# Designing a minibinder against YvrE

The target is the sugar lactone lactonase YvrE from Rhizobium.

Target sequence: MPRDHRFNDGKVSPERRLWGGTIDTSDHPSETAGLYKLDDNNLELVESGYENANGKAWSADGTIMYYADTARSTIWQYDYDPQSGKLSGKREFVTVDNGNPDGLCADDRKRVYAAISGGARIDVFEPDGQRIAVVALPVPNPKSCTFAPG

Starting binder: MDSYYILILDDPDDAEELTEEEVEEAEEDADGDYEVLYVHDDDDGEYQAVIYVDKDNDDFLYARWLP

A model of the two together, with the target as the first chain:
């Protein structure tokens, strides 16, 4: 990890790997922030080219990882191998408007929830990317969402 | 006292706020099948949204805030 980058957030995958991102703290931020995972005390750069590496969520069966690219208003999805922690098959899940996706979570019904900062809402998506619900919020900038363990 | 929120199914233009009477009816219909979503805002406020979902067919019923 470059010295002028800082680890921004962390989230634990279903198989108990720590994932996080970095933010460029230099005077001229660029798209060099990255998505990292910690695997047996090894910090591995998985993907770079972001300004702010934010929301992360996995499907309940651990086979899909979702990743919020807040600056591009896009949620990406990847095939995820929980045995190795490897990502493949990066493709767009959704692009949102009237705000930017930040924190993500997923439920055991295969749905993805996205806090839409600047949009005062949580968007709810089916696995095919169809938005099936909007939970409008009394706050303009939701930053994260997570389910209580049940 | 509680503020809360509307589920849009199929059409975002159909979003509406529920009245307190509609909330009470929906809570009775859900019969206690719900999930709690914790939401933080950019001012470090913590909020809880209760989301009522029919667990048999995954239909959303409604969501509301808890104080």
């Amino acid at each position: 990890m470059p010295r002028d980058h800082r680890f921004n957030d962390g989230k634990v995958s279903p198989e108990r790997r720590l994932w996080g991102g970095t933010i460029d703290t230099s005077d001229h931020p660029s798209e060099t922030a990255g998505l990292y995972k910690l695997d047996d005390n090894n910090l591995e750069l998985v993907e770079s080219g972001y300004e702010n590496a934010n929301g992360k969520a996995w499907s309940a069966d651990g086979t899909i990882m979702y990743y919020a690219d807040t600056a591009r208003s896009t949620i990406w999805q990847y095939d995820y191998d929980p045995q190795s922690g490897k990502l493949s098959g990066k493709r767009e899940f959704v692009t949102v408007d009237n705000g930017n996706p930040d924190g993500l979570c997923a439920d055991d019904r295969k749905r993805v929830y996205a806090a839409i900062s600047g949009g005062a809402r949580i968007d709810v998506f089916e696995p095919d990317g169809q938005r099936i619900a909007v939970v409008a919020l009394p706050v303009p900038n939701p930053k994260s969402c997570t389910f209580a363990p049940g | 006292m509680d503020s809360y929120y509307i589920l849009i199914l199929d059409d975002p233009d159909d979003a509406e706020e529920l009245t307190e009477e509609e909330v009470e009816e929906a809570e009775e219909d859900a019969d206690g099948d719900y999930e709690v979503l914790y939401v933080h805002d950019d001012d470090d406020g913590e909020y809880q949204a209760v989301i009522y979902v029919d667990k048999d067919n995954d239909d959303f019923l409604y969501a509301r805030w808890l104080p």

All structures and binding outcomes here are computational estimates, and none has been measured.

## Asp10Pro

What happens when the binder takes the loop mutation Asp10Pro?

Result: Predicted affinity stays about level. Asp10 grazes target Ile132, and proline grazes both Ile132 and Val134, so there seems to be little at stake. The starting design remains the running best.

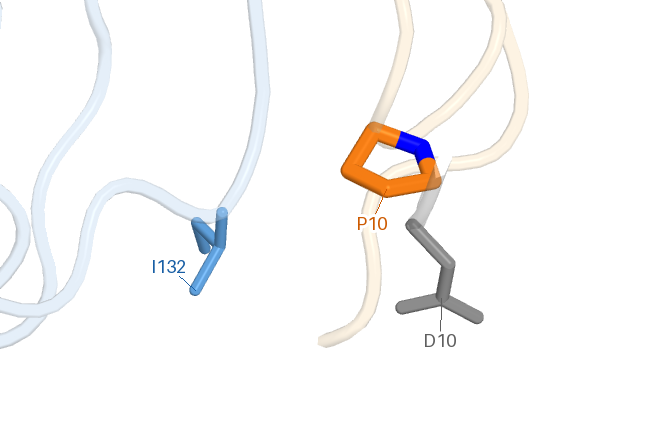
Asp10Pro beside target Ile132, with the old side chain gray, the new one orange and the target blue. The close-ups each come from a single predicted structure, whose polar contacts are dashed; the text goes by what most predictions agree on, which may be fewer bonds.

## Val39Arg

How does Val39Arg, in the binder's second strand, fare?

Result: Computed binding goes down. Val39 rests against target Ile122, whereas the arginine candidate cannot be placed reliably. A long, charged side chain probably suits this nonpolar spot poorly, and valine stays.

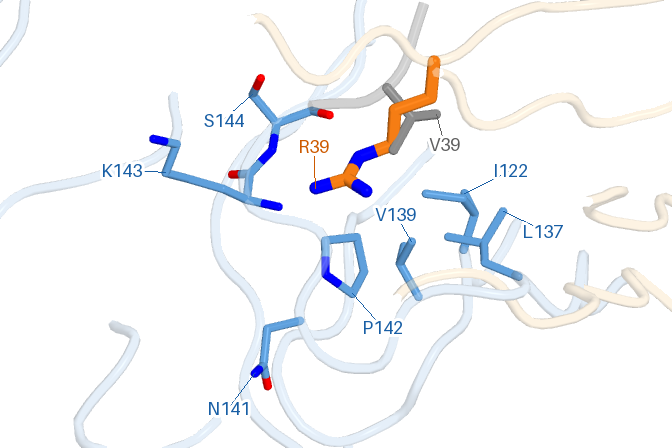
Val39Arg, overlaid on the earlier pose near target Ile122, Leu137 and Pro142.

## Tyr5Leu and Leu37Asn

What about Tyr5Leu in the first strand, together with Leu37Asn in the second?

Result: The modelled interaction gets weaker, and the pair is dropped. Tyr5 lay against target Ala136, and Leu37 against target Ile122, Cys145, Thr146 and Phe147. The new pose is uncertain. Polar asparagine may be a poor match for that greasy patch, but either mutation could be responsible.

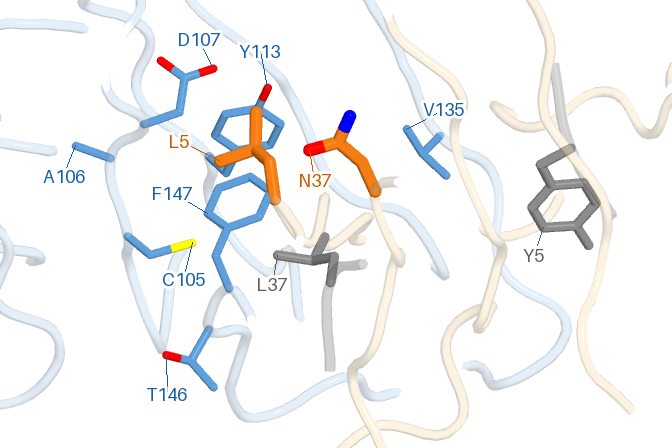
Tyr5Leu and Leu37Asn, overlaid on the earlier pose with target Tyr113, Thr146 and Phe147.

## Tyr5Leu and Tyr47Trp

What if Tyr5Leu comes with Tyr47Trp, in the third strand?

Result: Predicted affinity falls sharply. Binder Tyr5 and Tyr47 met target Ala136 and Val139, respectively, and no dependable pose shows what their replacements do. Tryptophan may be too bulky here, though the pair cannot establish that. Both tyrosines stay.

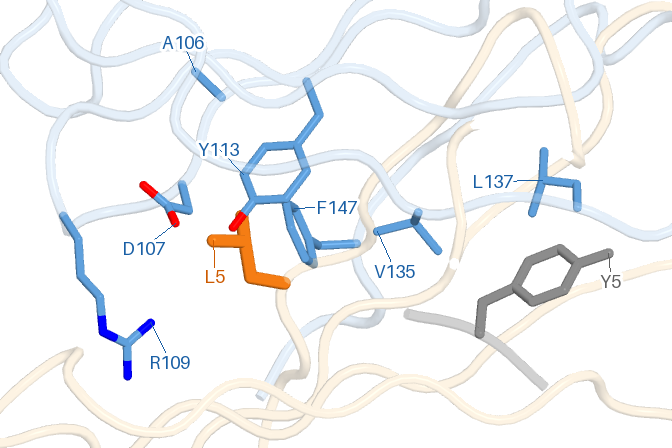
Tyr5Leu, overlaid on the earlier pose with target Tyr113, Val135 and Leu137.

## Ile8Pro and Lys55Pro

What do two prolines in the binder's loops, Ile8Pro and Lys55Pro, bring about?

Result: The modelled interaction keeps roughly the same strength. Ile8 makes a backbone-to-backbone hydrogen bond with target Ala133, whereas Pro8, which lacks an amide hydrogen, has no lasting contact. At binder position 55, neither lysine nor proline consistently reaches the target. The lost bond seems to count for little, though the contacts do not show why. Neither mutation enters the running best.

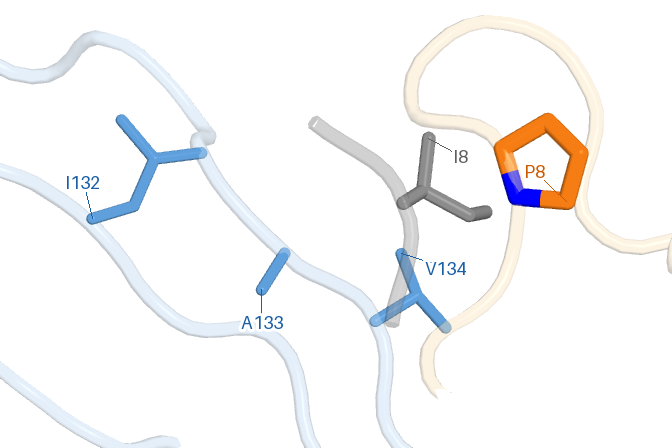
Ile8Pro with target Ile132, Ala133 and Val134.

## Tyr5Glu and Leu37Tyr

How do the first two strands respond to Tyr5Glu and Leu37Tyr?

Result: Computed binding goes down a long way, and neither mutation is kept. A charge replaces the ring that met target Ala136, while a larger ring replaces the leucine beside target Ile122 and Phe147. Either could disturb the packing, but the pose is too uncertain to say.

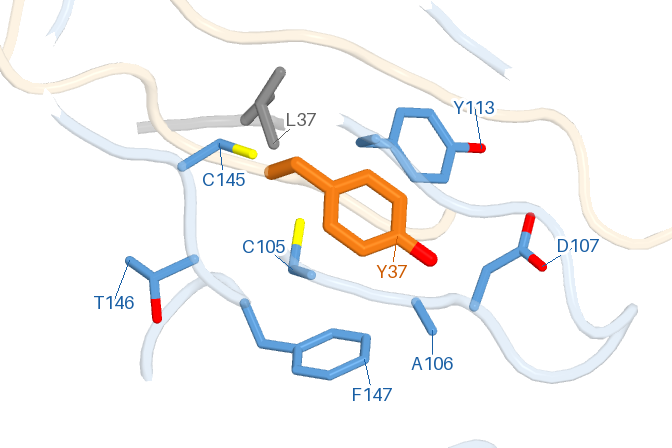
Leu37Tyr with target Tyr113, Cys145, Thr146 and Phe147.

## Tyr5Leu

What does Tyr5Leu do alone?

Result: Predicted affinity falls, so Tyr5 stays. With no trustworthy pose, we can only infer that its ring matters, either against target Ala136 or within the binder's fold. Tyr5Leu could account for the decline seen with Leu37Asn, while the steeper one with Tyr47Trp suggests that tryptophan added its own cost.

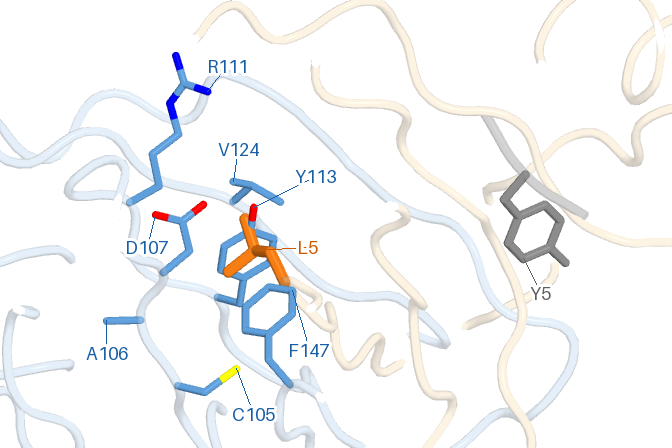
Tyr5Leu, overlaid on the earlier pose with target Tyr113, Val124 and Phe147.

## Asp10Pro and Val53Ala

Does anything change when Asp10Pro is paired with Val53Ala in the third strand?

Result: The modelled interaction is about as strong as before. Pro10 makes a backbone hydrogen bond to target Arg131. Val53 brushed target Arg109 and Arg111, and the smaller alanine reaches only Arg111. Binder Val39 gains contact with target Leu137, but binder Glu35 loses its salt bridge to Arg109 and binder Phe60 its packing against target Tyr113. These shifts may cancel, and the running best stands.

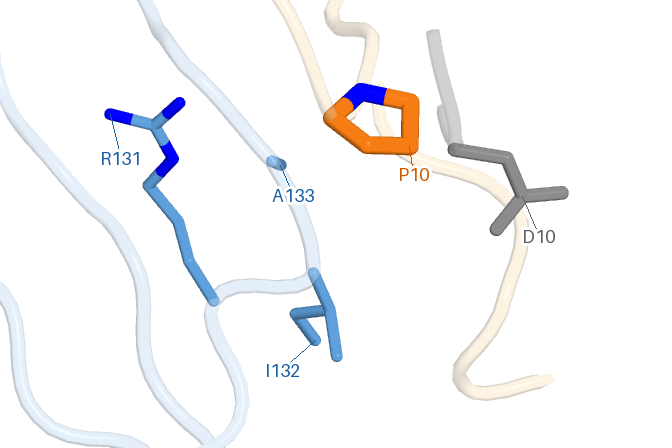
Asp10Pro with target Arg131, Ile132 and Ala133.

## Leu9Ser

What follows from Leu9Ser, which puts a small polar residue in a binder loop?

Result: Computed binding goes up. Leu9 only skimmed target Ile132, whereas Ser9 forms a backbone-to-backbone hydrogen bond with target Val134. The smaller side chain may let the loop settle against that strand. Binder Trp65 also gains contact with target Val139, although binder Ile51 and Ala63 loosen from target Tyr113 and Val135. This candidate becomes the running best.

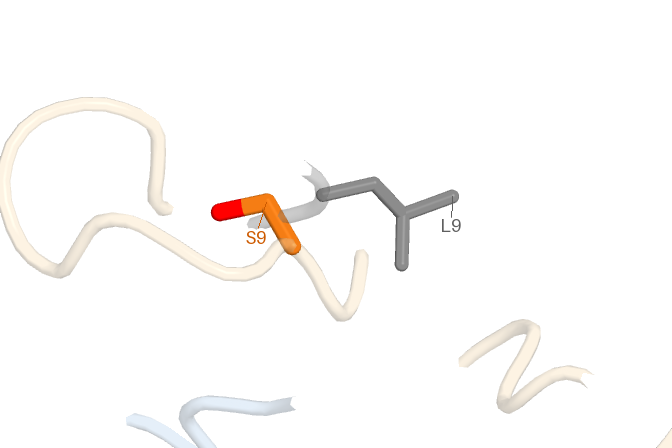
Leu9Ser, with no target residue close enough to be drawn.

## Asp44Ser and Asp58Thr

What is the effect of removing two charges, through Asp44Ser in the third strand and Asp58Thr in a loop?

Result: The modelled interaction gets weaker. Asp44 formed a salt bridge with target Lys143, and Asp58 formed one with target Arg109, plus a backbone hydrogen bond to Arg111. Ser44 has no lasting partner, and Thr58 merely grazes target Ile132. Binder Asp42 also loses its backbone bond to target Asn141. Lost charge pairing is a likely cause, though the two mutations cannot be separated. Both aspartates stay.

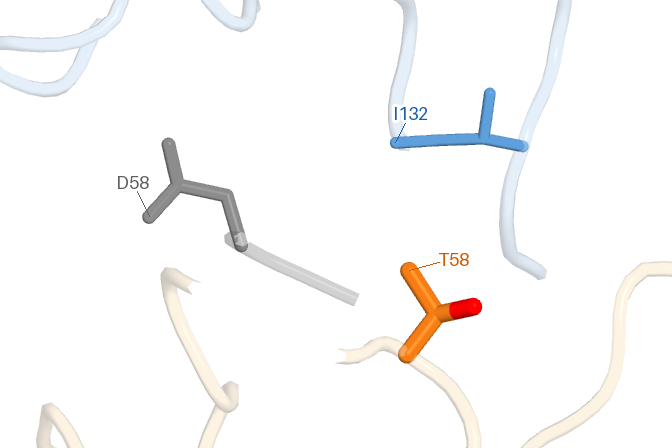
Asp58Thr with target Ile132.

## Val36Pro

How does the second strand take Val36Pro?

Result: Predicted affinity falls, and valine is retained. Val36 both touches target Ala148 and hydrogen bonds to its backbone, while proline only brushes target Thr146 and Phe147. Proline has no amide hydrogen and fits strands poorly, so it probably disrupts the pairing between the chains.

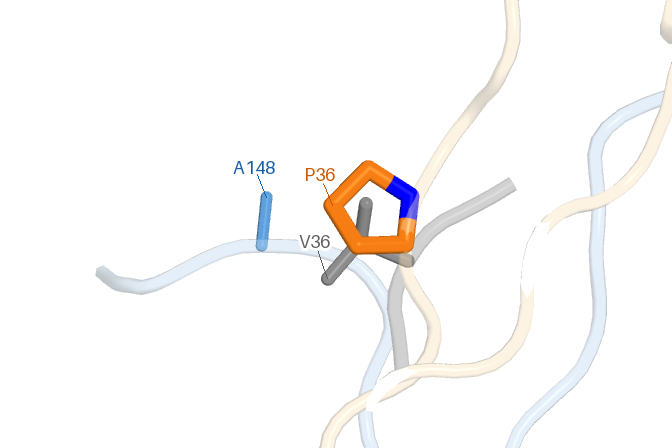
Val36Pro with target Ala148.

## Glu35Tyr

One position earlier in that strand, what does Glu35Tyr do?

Result: Computed binding hardly moves. In the running best, Glu35 makes only glancing contact with target Arg109 and Phe147. Tyrosine leans on Phe147 and hydrogen bonds to target Arg111, but binder Ile6 loses contact with target Ala136, perhaps offsetting the gain. The mutation is not carried forward.

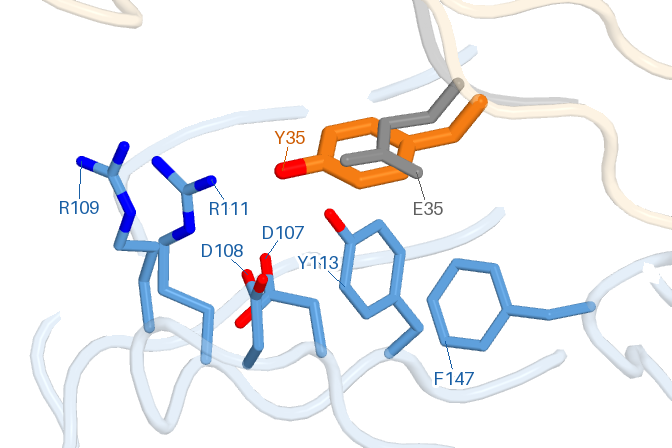
Glu35Tyr with target Arg109, Arg111 and Phe147.

## Phe60Leu

What happens when Phe60Leu removes an aromatic ring from a binder loop?

Result: Predicted affinity is essentially unchanged. Phe60 nestles among target Arg111, Tyr113, Val124, Ile132 and Ala133. Leucine still reaches Tyr113, Val124 and Ala133, which suggests that a smaller hydrophobic side chain covers what matters in this patch. The running best keeps Phe60.

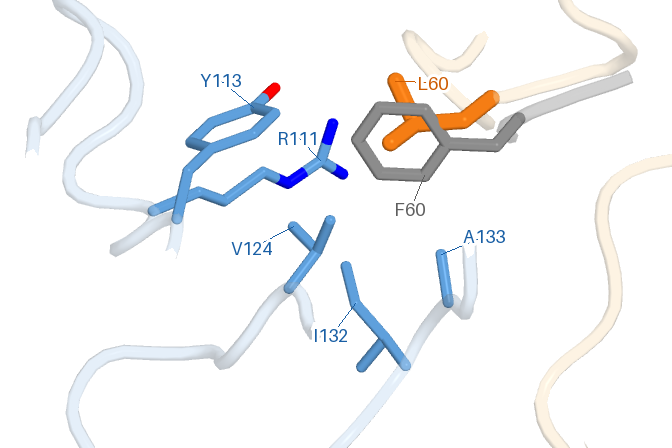
Phe60Leu with target Arg111, Tyr113, Val124, Ile132 and Ala133.

## Glu35Arg and Trp65Ile

What should we expect from Glu35Arg in the second strand with Trp65Ile in the fourth?

Result: The modelled interaction gets much stronger, making this the running best. Where Glu35 had only light contacts, Arg35 forms a salt bridge with target Asp107 and lies against Phe147, despite the nearby positive charges of target Arg109 and Arg111. Trp65 covered target Leu137, Pro138 and Val139, and isoleucine keeps only Pro138.

Elsewhere, binder Val39 packs against target Ile122 and binder Tyr47 against target Pro138, while binder His40 loses a hydrogen bond to target Ser144. The salt bridge is a plausible explanation, since tyrosine also reached Phe147 without a benefit, but neither mutation is tested alone.

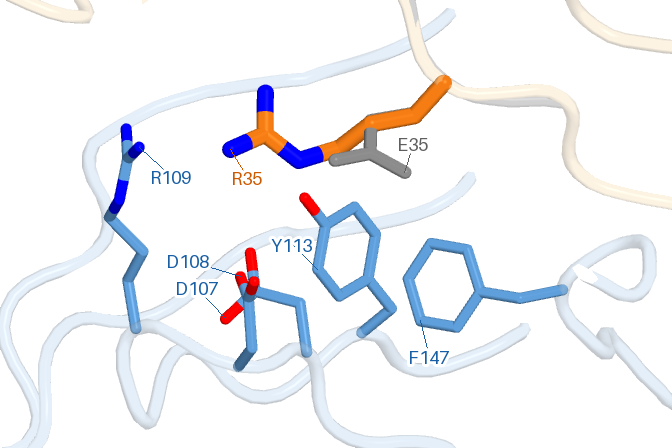
Glu35Arg with target Asp107, Asp108, Arg109 and Phe147.

## Asp33Tyr and His40Thr

How do Asp33Tyr and His40Thr, both in the second strand, affect the design?

Result: Predicted affinity rises, and both mutations join the running best. Asp33 had no stable contact, and Tyr33 just reaches target Arg109. Thr40 preserves histidine's backbone bonds to target Lys143 and Ser144 and adds a hydrogen bond to Ser144. Binder Arg35 gains a salt bridge with target Asp108, and binder Leu37 meets target Tyr113. Threonine's hydroxyl and its preference for strands may help, but the credit belongs to the pair.

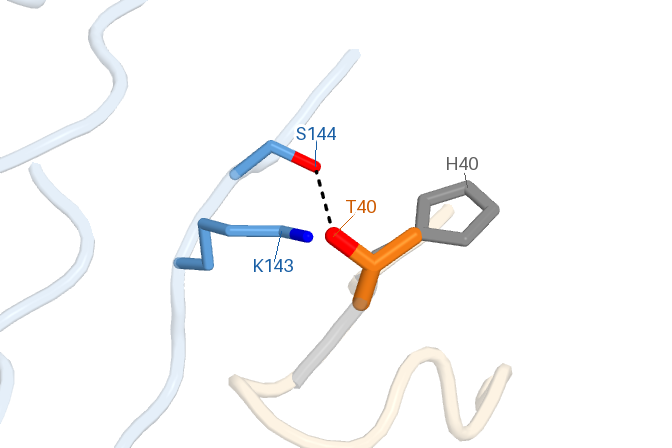
His40Thr with target Lys143 and Ser144.

## Asp10Pro and Ile51Leu

What comes of combining Asp10Pro with Ile51Leu in the third strand?

Result: Computed binding holds about steady. Asp10 by now rests on target Ile132 and makes a backbone hydrogen bond to Arg131, and proline does the same. Ile51 skimmed target Tyr113 and Val135, while leucine sits more firmly on Val135. That extra packing brings no clear benefit, and neither mutation is adopted.

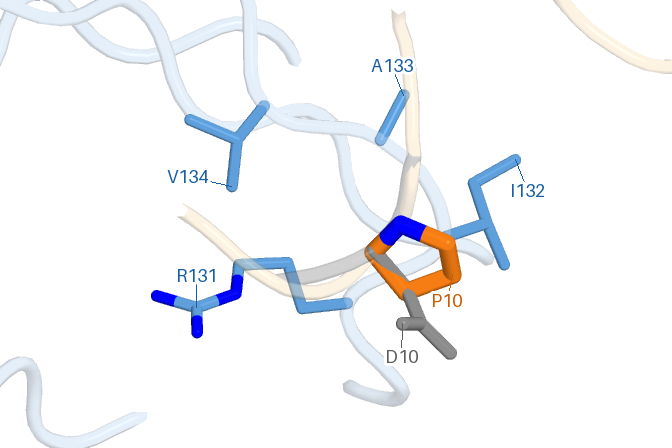
Asp10Pro with target Arg131, Ile132, Ala133 and Val134.

## Val39Asn and Ala63Tyr

Where do Val39Asn in the second strand and Ala63Tyr in the fourth lead?

Result: Predicted affinity falls steeply. Asn39 trades valine's packing against target Ile122 for a backbone bond with Lys143. Ala63 grazed target Val135, whereas tyrosine presses on it and hydrogen bonds to the backbone of target Ala136. The binder shifts, however, and its Arg35 loses the salt bridge to target Asp107. The new contacts apparently cannot repay these losses. As with Val39Arg, a polar residue at 39 may be unwelcome, although Tyr63 could also drive the shift. The candidate is set aside.

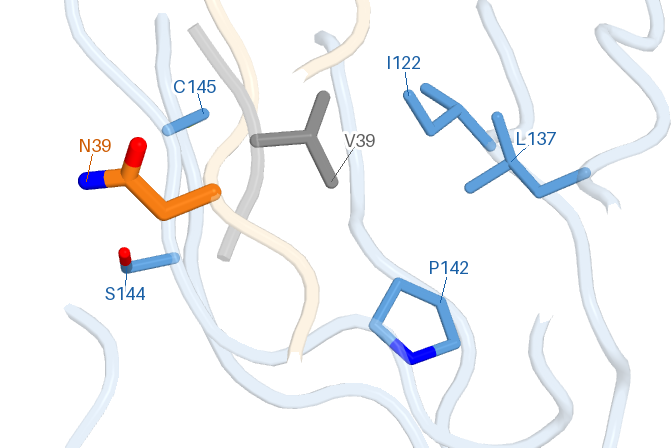
Val39Asn with target Ile122, Leu137 and Pro142.

## Asn57Thr

Does the loop mutation Asn57Thr make a difference?

Result: The modelled interaction stays much the same. Asn57 lightly touches target Arg111, and threonine finds no regular partner, so this position seems to contribute little. Binder Pro12 loses contact with target Arg131 at no evident cost. The running best is unchanged.

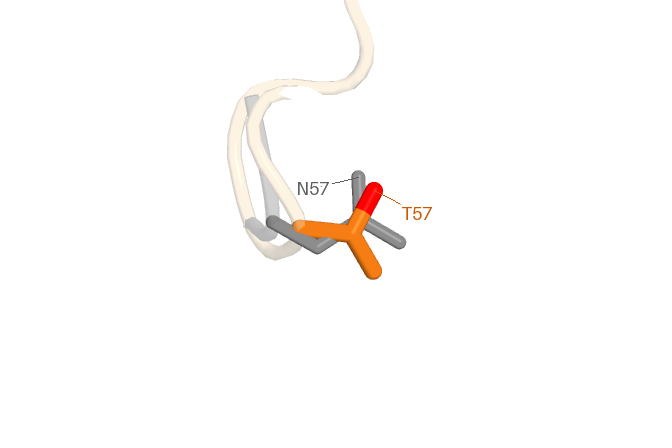
Asn57Thr, with no target residue near enough to be drawn.

## Asp10Pro

How does Asp10Pro behave alone in the present running best?

Result: Computed binding is about equal, and Asp10 stays. Both residues lie against target Ile132 and make a backbone hydrogen bond to Arg131, so these contacts appear not to need the acidic side chain.

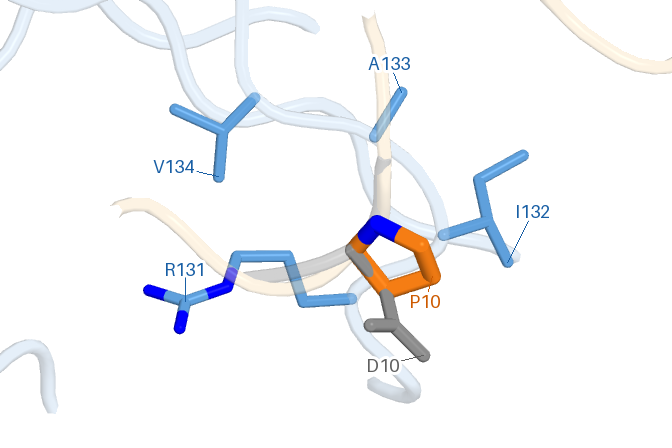
Asp10Pro beside target Arg131, Ile132, Ala133 and Val134.

## What the target wants from a binder

The overall best design carries Leu9Ser, Asp33Tyr, Glu35Arg, His40Thr and Trp65Ile. Its predicted affinity is far above that of the start, and its interface is modelled with confidence.

Final binder: MDSYYILISDDPDDAEELTEEEVEEAEEDADGYYRVLYVTDDDDGEYQAVIYVDKDNDDFLYARILP

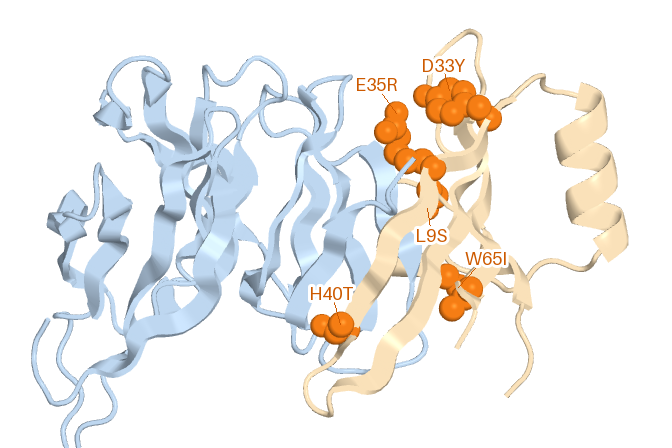
The final complex, with the target pale blue, the binder pale orange and the mutated side chains as orange spheres.

The predictions favor a binder strand that pairs with the target's backbone: binder positions 36, 38 and 40 bond to target Ala148, Thr146, Ser144 and Lys143, and binder Asp42 extends the pairing to target Asn141. Strand-friendly residues such as valine, tyrosine and threonine suit this stretch, with nonpolar Leu37 and Val39 between them facing target Tyr113, Phe147 and Ile122.

Around that strand, the models favor complementary charges: binder Arg35 for target Asp107 and Asp108, binder Asp44 for target Lys143, and binder Asp58 for target Arg109, though this evidence comes from paired mutations. In the binder they also favor a small serine at 9, tyrosines at 5 and 47, and a hydrophobic residue at 60, either phenylalanine or leucine.

The predictions argue against proline at binder position 36, although loop positions 8, 10 and 55 tolerate it. They also discourage charged or polar residues at 39, replacing Tyr5, and removing the acidic side chains at 44 and 58 together.